# Reshaping a minibinder for a CheW-like domain

The target is a CheW-like domain-containing protein from the Terrabacteria group.

Target sequence: METKLAVFLVDGEEYGLDIANINTVEKDFNIEYLPDSPKNVKGKIYLRGDEIPVYSLRSKFGIPEKERDKDTRLLISSVKGMPIALEVDKVNGIMDIETTDVFDLPQVIKNNNTSYIKYIAKSGGNLILLLDSDMLLDNEEINLLEELVNI

Starting binder: DKEVKRAIKKVKKRFLKGLAENDDVEEVARISHAAFRKLYDKRIRKAKRQGKSDMRVIIAFLKLVYEVKDKLPAKAAQ

Predicted complex (target, then binder):
């Protein structure tokens, strides 16, 4: 199984997503902000005529929002078939990951609140959290977003 | 985060006094979690009520586990 990761930053820490689950990375985007959005949702974008909700990983991670800057990116992905734009602080690039550098999440912190953290990678002295895109949003979040946008 | 840094310092001190010999990440994580318990449980419950994680706590804990593991002697426990 090929394992290439898109490596990105949130709050100065590195995270990875399987690049097969990323359709594109958008740099120039305009978010229609929705003041009463569901949790972790900032609003939506229009991409080639499609409405795509914008999901803040800073919000998901319980980290204060920051003002968008030149490094801010949207990872256009899908969660259980629903298109979604993941807002990240910066995209570092693509990384090949070797199985010898990948470890399971310790059992004591495994719960419903960490179900989307699949593995931990240690590379070059850095800790990289490997996320499971299909677990990133729970069913309640998915249902709310499907009602918010035309999928 | 000053509160997290103080908790890390306390866990490191506890490990060094105990002279634990363990290169098993799960055991190091278990012992570290016990020392981190009040901070971890409180912040995780707060974040959960808001539909969020507390990733700063999670990452600090993971860094602690691997930092402690890297400093333990490479001897098998009998």
């Amino acid at each position: 199984m090929e394992t290439k990761l898109a490596v990105f930053l949130v709050d100065g820490e590195e995270y990875g997503l399987d690049i097969a689950n990323i359709n594109t990375v958008e740099k120039d985007f305009n978010i229609e902000y929705l003041p009463d959005s569901p949790k972790n949702v900032k609003g939506k974008i229009y991409l080639r005529g499609d409405e795509i909700p914008v999901y803040s990983l800073r919000s998901k991670f319980g980290i204060p929002e920051k003002e968008r800057d030149k490094d801010t990116r949207l990872l256009i992905s899908s969660v259980k078939g629903m298109p979604i734009a993941l807002e990240v602080d910066k995209v570092n690039g693509i990384m090949d990951i070797e199985t010898t550098d990948v470890f399971d999440l310790p059992q004591v912190i495994k719960n419903n609140n960490t179900s989307y953290i699949k593995y931990i990678a240690k590379s070059g002295g850095n800790l990289i959290l490997l996320l499971d895109s299909d677990m990133l949003l729970d069913n309640e979040e998915i249902n709310l977003l499907e009602e918010l946008v035309n999928i | 985060d000053k509160e997290v840094k103080r908790a890390i310092k306390k866990v490191k001190k506890r490990f060094l006094k105990g002279l634990a010999e363990n290169d098993d990440v799960e055991e190091v994580a278990r012992i570290s979690h016990a020392a981190f318990r009040k901070l971890y449980d409180k912040r995780i419950r707060k974040a959960k009520r808001q539909g969020k994680s507390d990733m700063r706590v999670i990452i600090a804990f993971l860094k602690l586990v691997y930092e402690v593991k890297d400093k333990l002697p490479a001897k098998a426990a009998q």

All structures and effects on binding described here are predicted by computation, not measured.

## Helices 2 and 3 against the target

Round 1 tries Ile59→Val in binder helix 3, and predicted affinity is essentially unchanged. Valine keeps the contact with target Glu13 but loses target Leu129, which binder Leu62 now touches, perhaps compensating. The starting binder remains the reference, the best design so far.

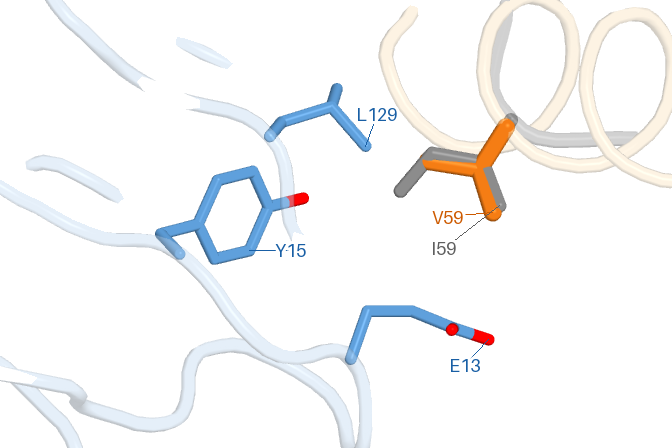
Ile59→Val beside target Glu13, Tyr15 and Leu129, with the old side chain gray, the new one orange and target residues blue. These views use one predicted model apiece and draw its polar contacts as dashes; the text goes by what most predictions agree on, which may be fewer bonds.

Round 2 makes Phe36→Met in helix 2, and the modelled interaction gets stronger. Phenylalanine has no steady target contact, while methionine grazes target Val108. Binder Arg37 gains hydrogen bonds to the backbone of target Gln107 and Val108 as contacts earlier in the helix disappear, suggesting that the flexible side chain lets the helix settle differently. Met36 joins the reference.

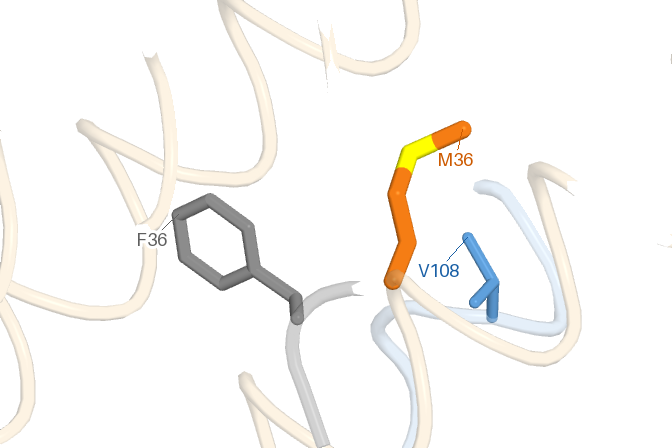
Phe36→Met near target Val108, with the old binder laid onto the new pose.

Round 3, Ile44→Met in helix 2, is about level with the reference by the score. Both side chains brush target Asn111, and methionine also grazes target Asn113, while binder Lys48 loses its hold there. The change is not kept.

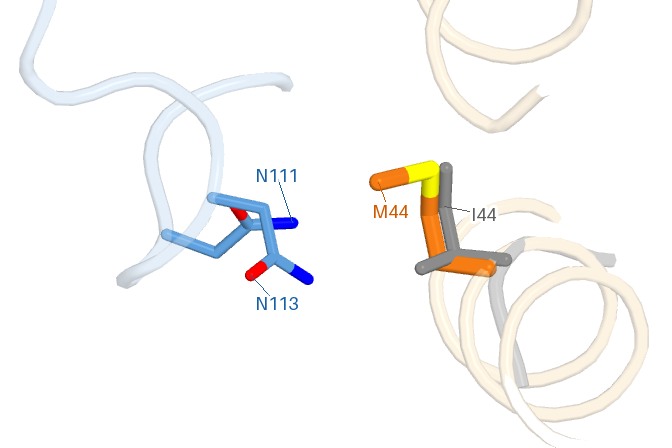
Ile44→Met near target Asn111 and Asn113.

Round 4 combines Asp54→Phe + Met55→Leu in helix 3, and predicted affinity is lower. Phe54 lies closer against target Phe61 and Asn113 than aspartate does. Leu55 retains target Tyr15 and Phe61 but loses Tyr116 and Ile117. Leucine's shorter reach may be the cost, though neither change is tested alone. Both are dropped.

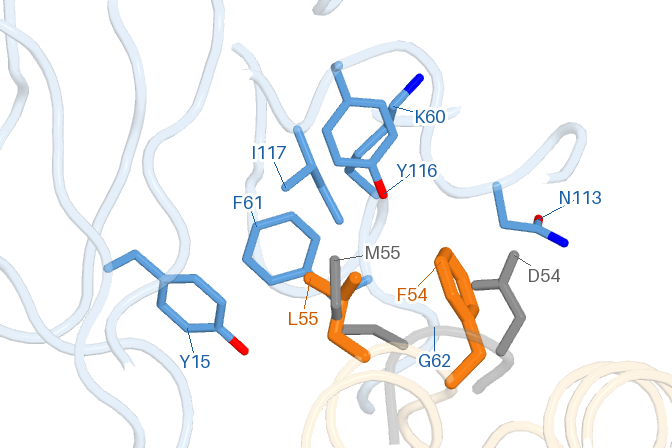
Asp54→Phe + Met55→Leu among target Tyr15, Lys60, Phe61, Gly62, Asn113, Tyr116 and Ile117.

## The rim and its surroundings

With Pro73→Asp in round 5, the design is expected to be a stronger binder. Neither residue steadily touches the target, and the shifts elsewhere, including binder His33 meeting target Val108, offer no clear explanation. Removing proline, which lacks a backbone hydrogen-bond donor, may steady the end of helix 3. Asp73 is carried forward.

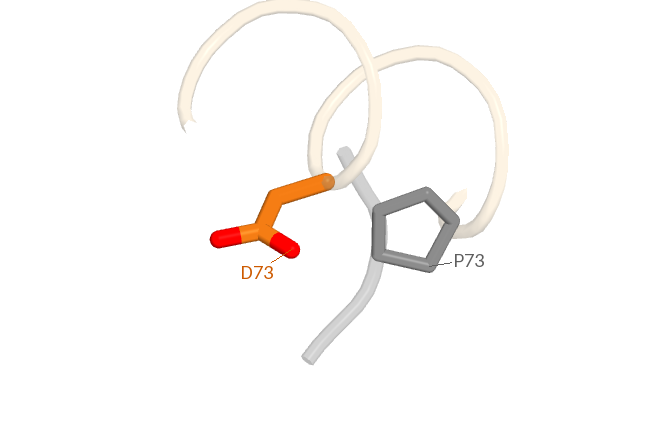
Pro73→Asp, with no target residue close enough to be drawn.

Round 6 introduces Lys48→Ile in helix 2, and the modelled interaction gets much weaker. A light contact with target Asn113 disappears, and binder Arg37 loses its hydrogen bonds to target Gln107 and Val108. A branched, nonpolar residue may disturb the seating of the helix at this polar edge. Lysine stays.

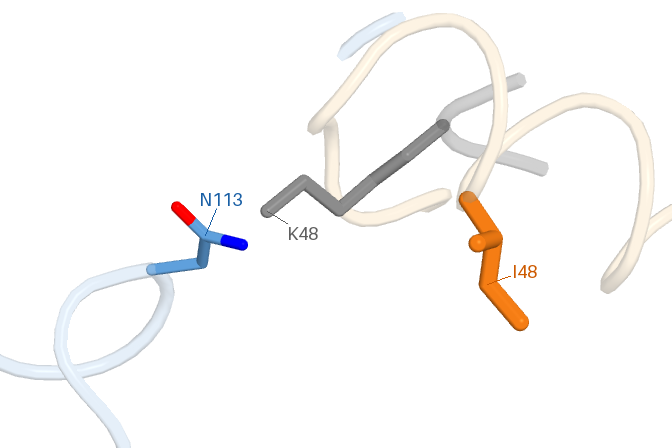
Lys48→Ile near target Asn113.

In round 7, Asp70→Asn in helix 3 leaves predicted affinity about the same. Aspartate only skims target Lys122 in the reference, and asparagine has no steady contact, so the charge seems to matter little. The reference stands.

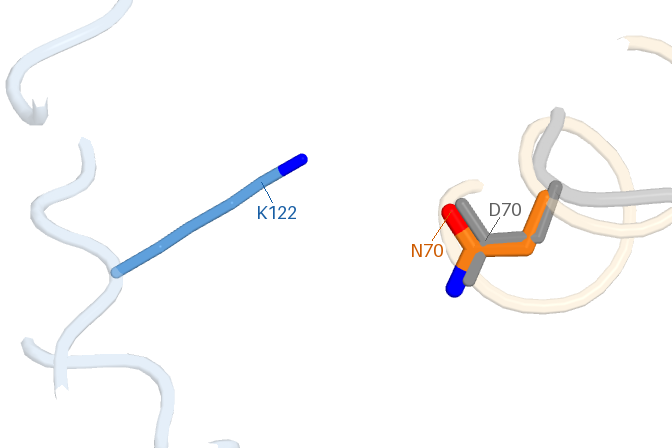
Asp70→Asn near target Lys122.

Round 8, Arg56→Tyr in helix 3, is far inferior by the score. Arginine's salt bridge with target Asp11 becomes a hydrogen bond from neutral tyrosine. That acidic loop residue appears to favor a positive partner, and Arg56 is retained.

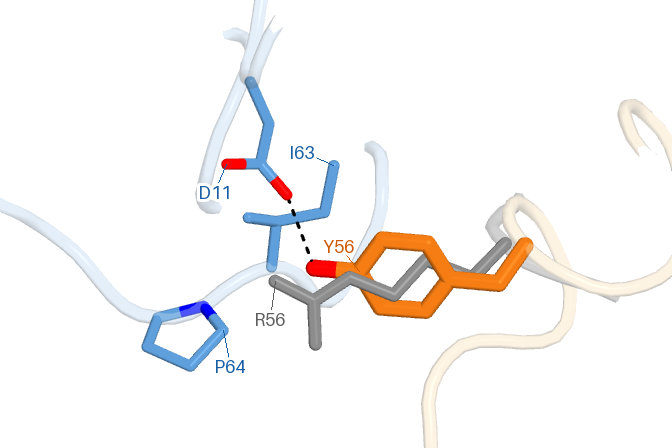
Arg56→Tyr beside target Asp11, Ile63 and Pro64.

Round 9 tests His33→Phe in helix 2, and predicted affinity is higher. Phenylalanine touches target Val108 more lightly than histidine does, while binder Lys48 regains its hydrogen bond to target Asn113. Closer packing does not explain the gain, though a nonpolar ring may better suit a valine neighbor. Phe33 enters the reference.

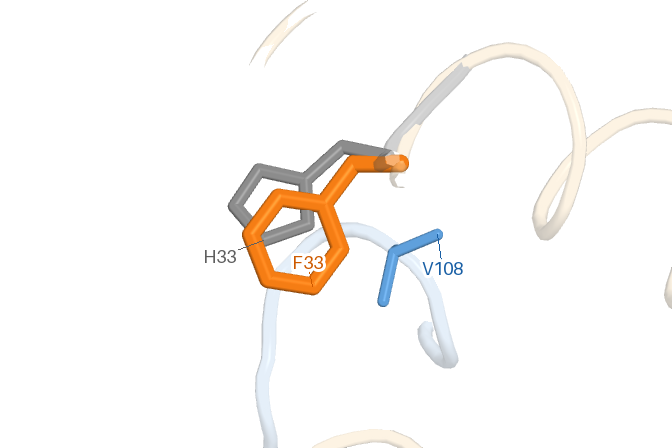
His33→Phe next to target Val108.

Round 10 repeats Ile44→Met on this newer reference, and the modelled interaction holds roughly steady. Where isoleucine brushes target Asn111, methionine rests against target Asn113, but binder Lys48 loses its hydrogen bond there. The effects may cancel, and Ile44 stays.

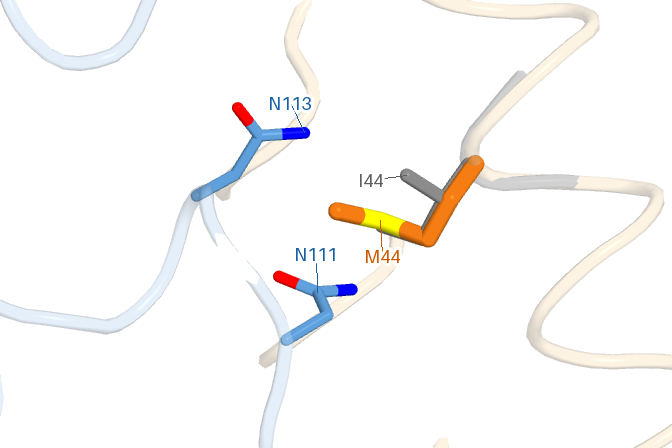
Ile44→Met alongside target Asn111 and Asn113.

## The hydrophobic center

After Met55→Asn in round 11, the design is expected to be a much weaker binder. Methionine nestles among target Tyr15, Phe61, Tyr116, Ile117 and Leu129. Asparagine keeps target Phe61 and hydrogen-bonds to the tyrosines, but loses Ile117 and Leu129. Polar bonds apparently cannot replace filling this greasy pocket, so Met55 remains.

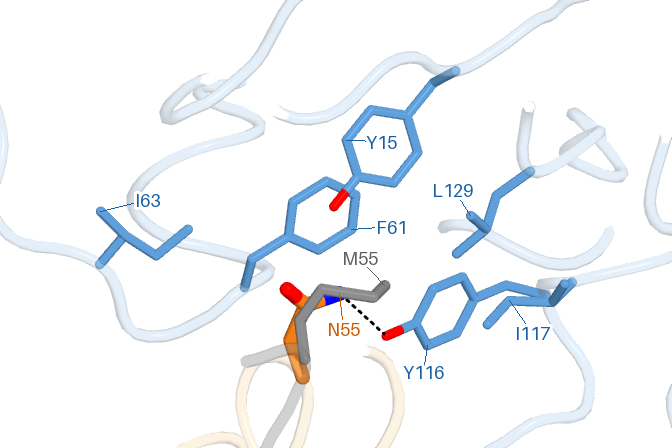
Met55→Asn among target Tyr15, Phe61, Ile63, Tyr116, Ile117 and Leu129.

Round 12 makes Leu62→Arg in helix 3, and predicted affinity is far lower. Leucine contacts target Pro106, Ile120, Leu127 and Leu129. Arginine loses Pro106 and forms a salt bridge with target Glu13, while binder Lys63 loses its own bridge to that residue. Placing a charge among hydrophobic residues probably costs more than this exchange returns. The change is discarded.

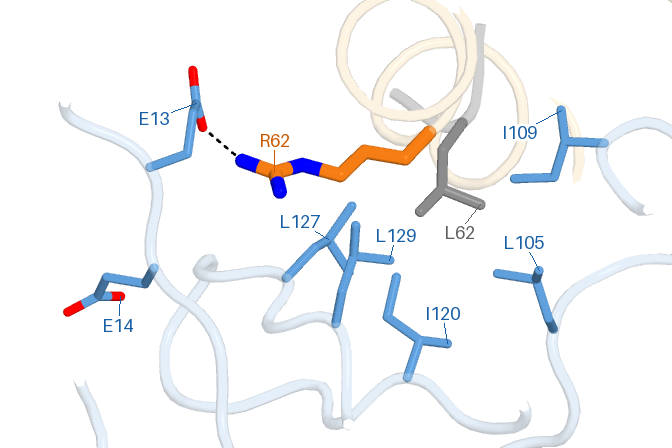
Leu62→Arg among target Glu13, Glu14, Leu105, Ile109, Ile120, Leu127 and Leu129.

Val65→Trp in helix 3, tried in round 13, is inferior by the score. Both residues touch target Pro106, but tryptophan trades target Ile109 for Val108, and binder Tyr66 loses contact with Pro106. The large ring may crowd a spot that valine fits, and the reference is unchanged.

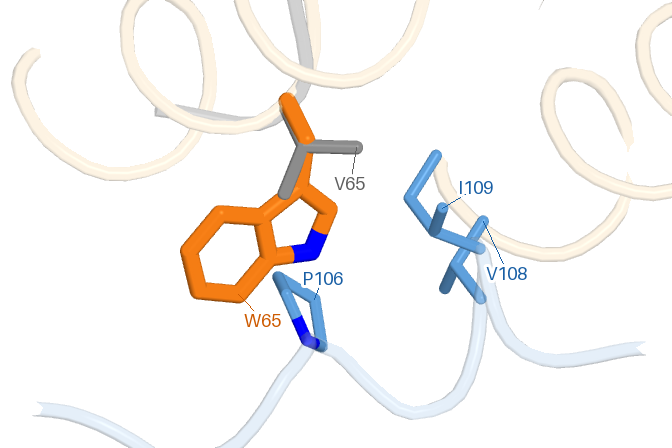
Val65→Trp beside target Pro106, Val108 and Ile109.

Round 14 brings Phe61→Met to binder helix 3, and the modelled interaction gets weaker. Methionine makes fuller contact with target Ile109 than phenylalanine does, so direct contact does not account for the loss. The rigid ring may instead support the binder's own shape, and it stays.

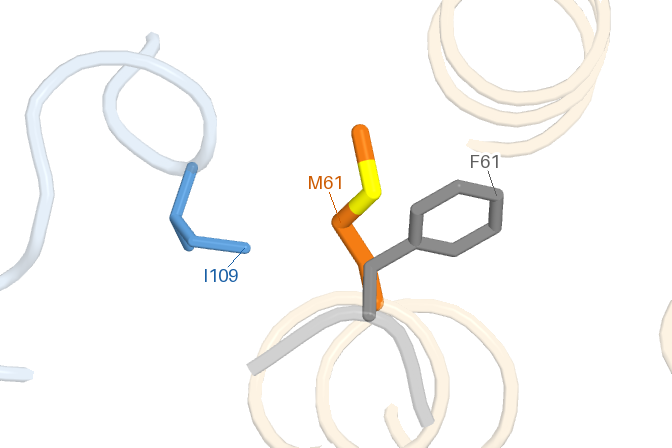
Binder Phe61→Met near target Ile109.

## The binder's loop and neighboring helices

In round 15, Ser53→Asp in the loop before helix 3 gives lower predicted affinity. Serine hydrogen-bonds to the backbone of target Phe61 and sits against target Gly62. Aspartate instead engages target Tyr116 and the Lys60 backbone, while binder Arg37 and Tyr40 lose hydrogen bonds to target Gln107 and Asn111, respectively. The new loop contacts may pull helix 2 out of position. Serine is kept.

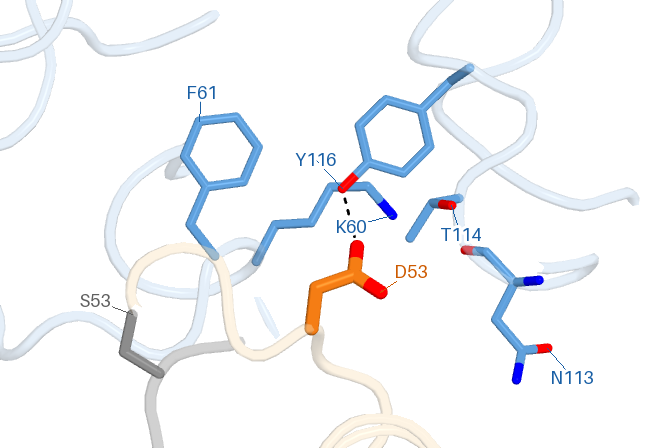
Ser53→Asp near target Lys60, Phe61, Asn113, Thr114 and Tyr116, with the old binder laid onto the new pose.

Round 16 tries Phe61→Ala in the binder, and the result is far inferior by the score. Both residues only graze target Ile109, but binder Arg37 loses hydrogen bonds to the backbone of target Gln107 and Lys110. Together with methionine's milder loss, this suggests that aromatic bulk here helps position the helices. Phenylalanine again stays.

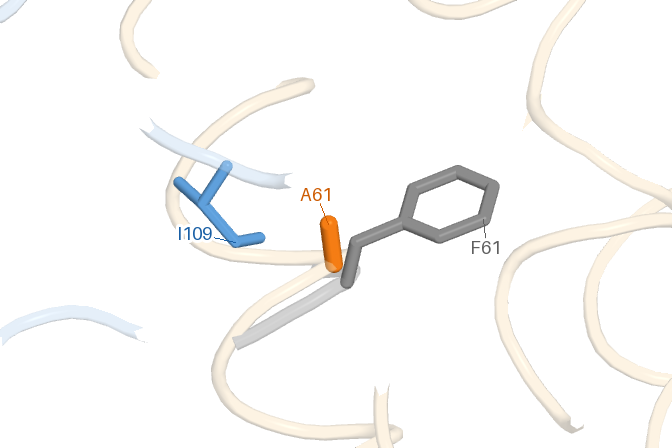
Binder Phe61→Ala near target Ile109.

Round 17 pairs Val11→Phe + Asp54→Leu, and predicted affinity is higher. Binder position 11, in helix 1, has no steady target contact before or after. Leu54 leans against target Asn113, whereas aspartate only brushes that residue and target Phe61. Better internal packing, the closer contact or both could be responsible, and the pair is carried forward together.

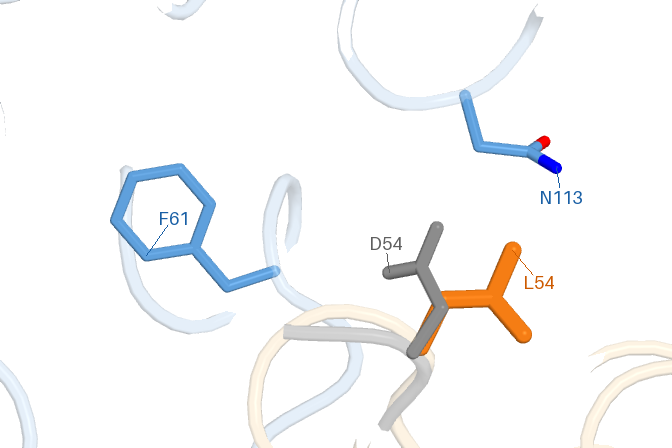
Asp54→Leu beside target Phe61 and Asn113.

## The whole interface

The best design carries Val11→Phe + His33→Phe + Phe36→Met + Asp54→Leu + Pro73→Asp and is expected to be a much stronger binder than the start.

Final binder: DKEVKRAIKKFKKRFLKGLAENDDVEEVARISFAAMRKLYDKRIRKAKRQGKSLMRVIIAFLKLVYEVKDKLDAKAAQ

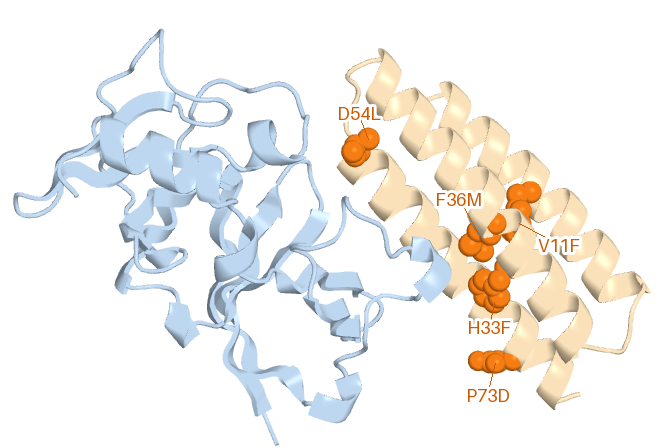
The final complex, with the target pale blue, the binder pale orange and side chains that differ from the start as orange spheres.

The predictions favor a hydrophobic face on binder helix 3, with each side chain sized to its site. Long, flexible Met55 fills the pocket around target Tyr15, Phe61, Tyr116 and Ile117. Leu62 covers target Pro106, Ile120, Leu127 and Leu129, and compact Val65 meets target Pro106 and Ile109. Binder position 61 does best with an aromatic ring despite its light contact.

Around that face, the favored designs pair binder Arg56 and Lys63 with target Asp11 and Glu13, and use Arg37, Tyr40 and small, neutral Ser53 to hydrogen-bond to the target backbone. They also retain Lys48 and carry Phe33 and Met36 near target Val108, with aspartate replacing proline at position 73.

The predictions argue against polar or charged residues at binder positions 55 and 62, a bulky ring at 65, a small side chain at 61, an acid at 53, and removing the positive side chains at 48 and 56. On this target, a new hydrogen bond or salt bridge seems a poor trade for well-fitted hydrophobic packing.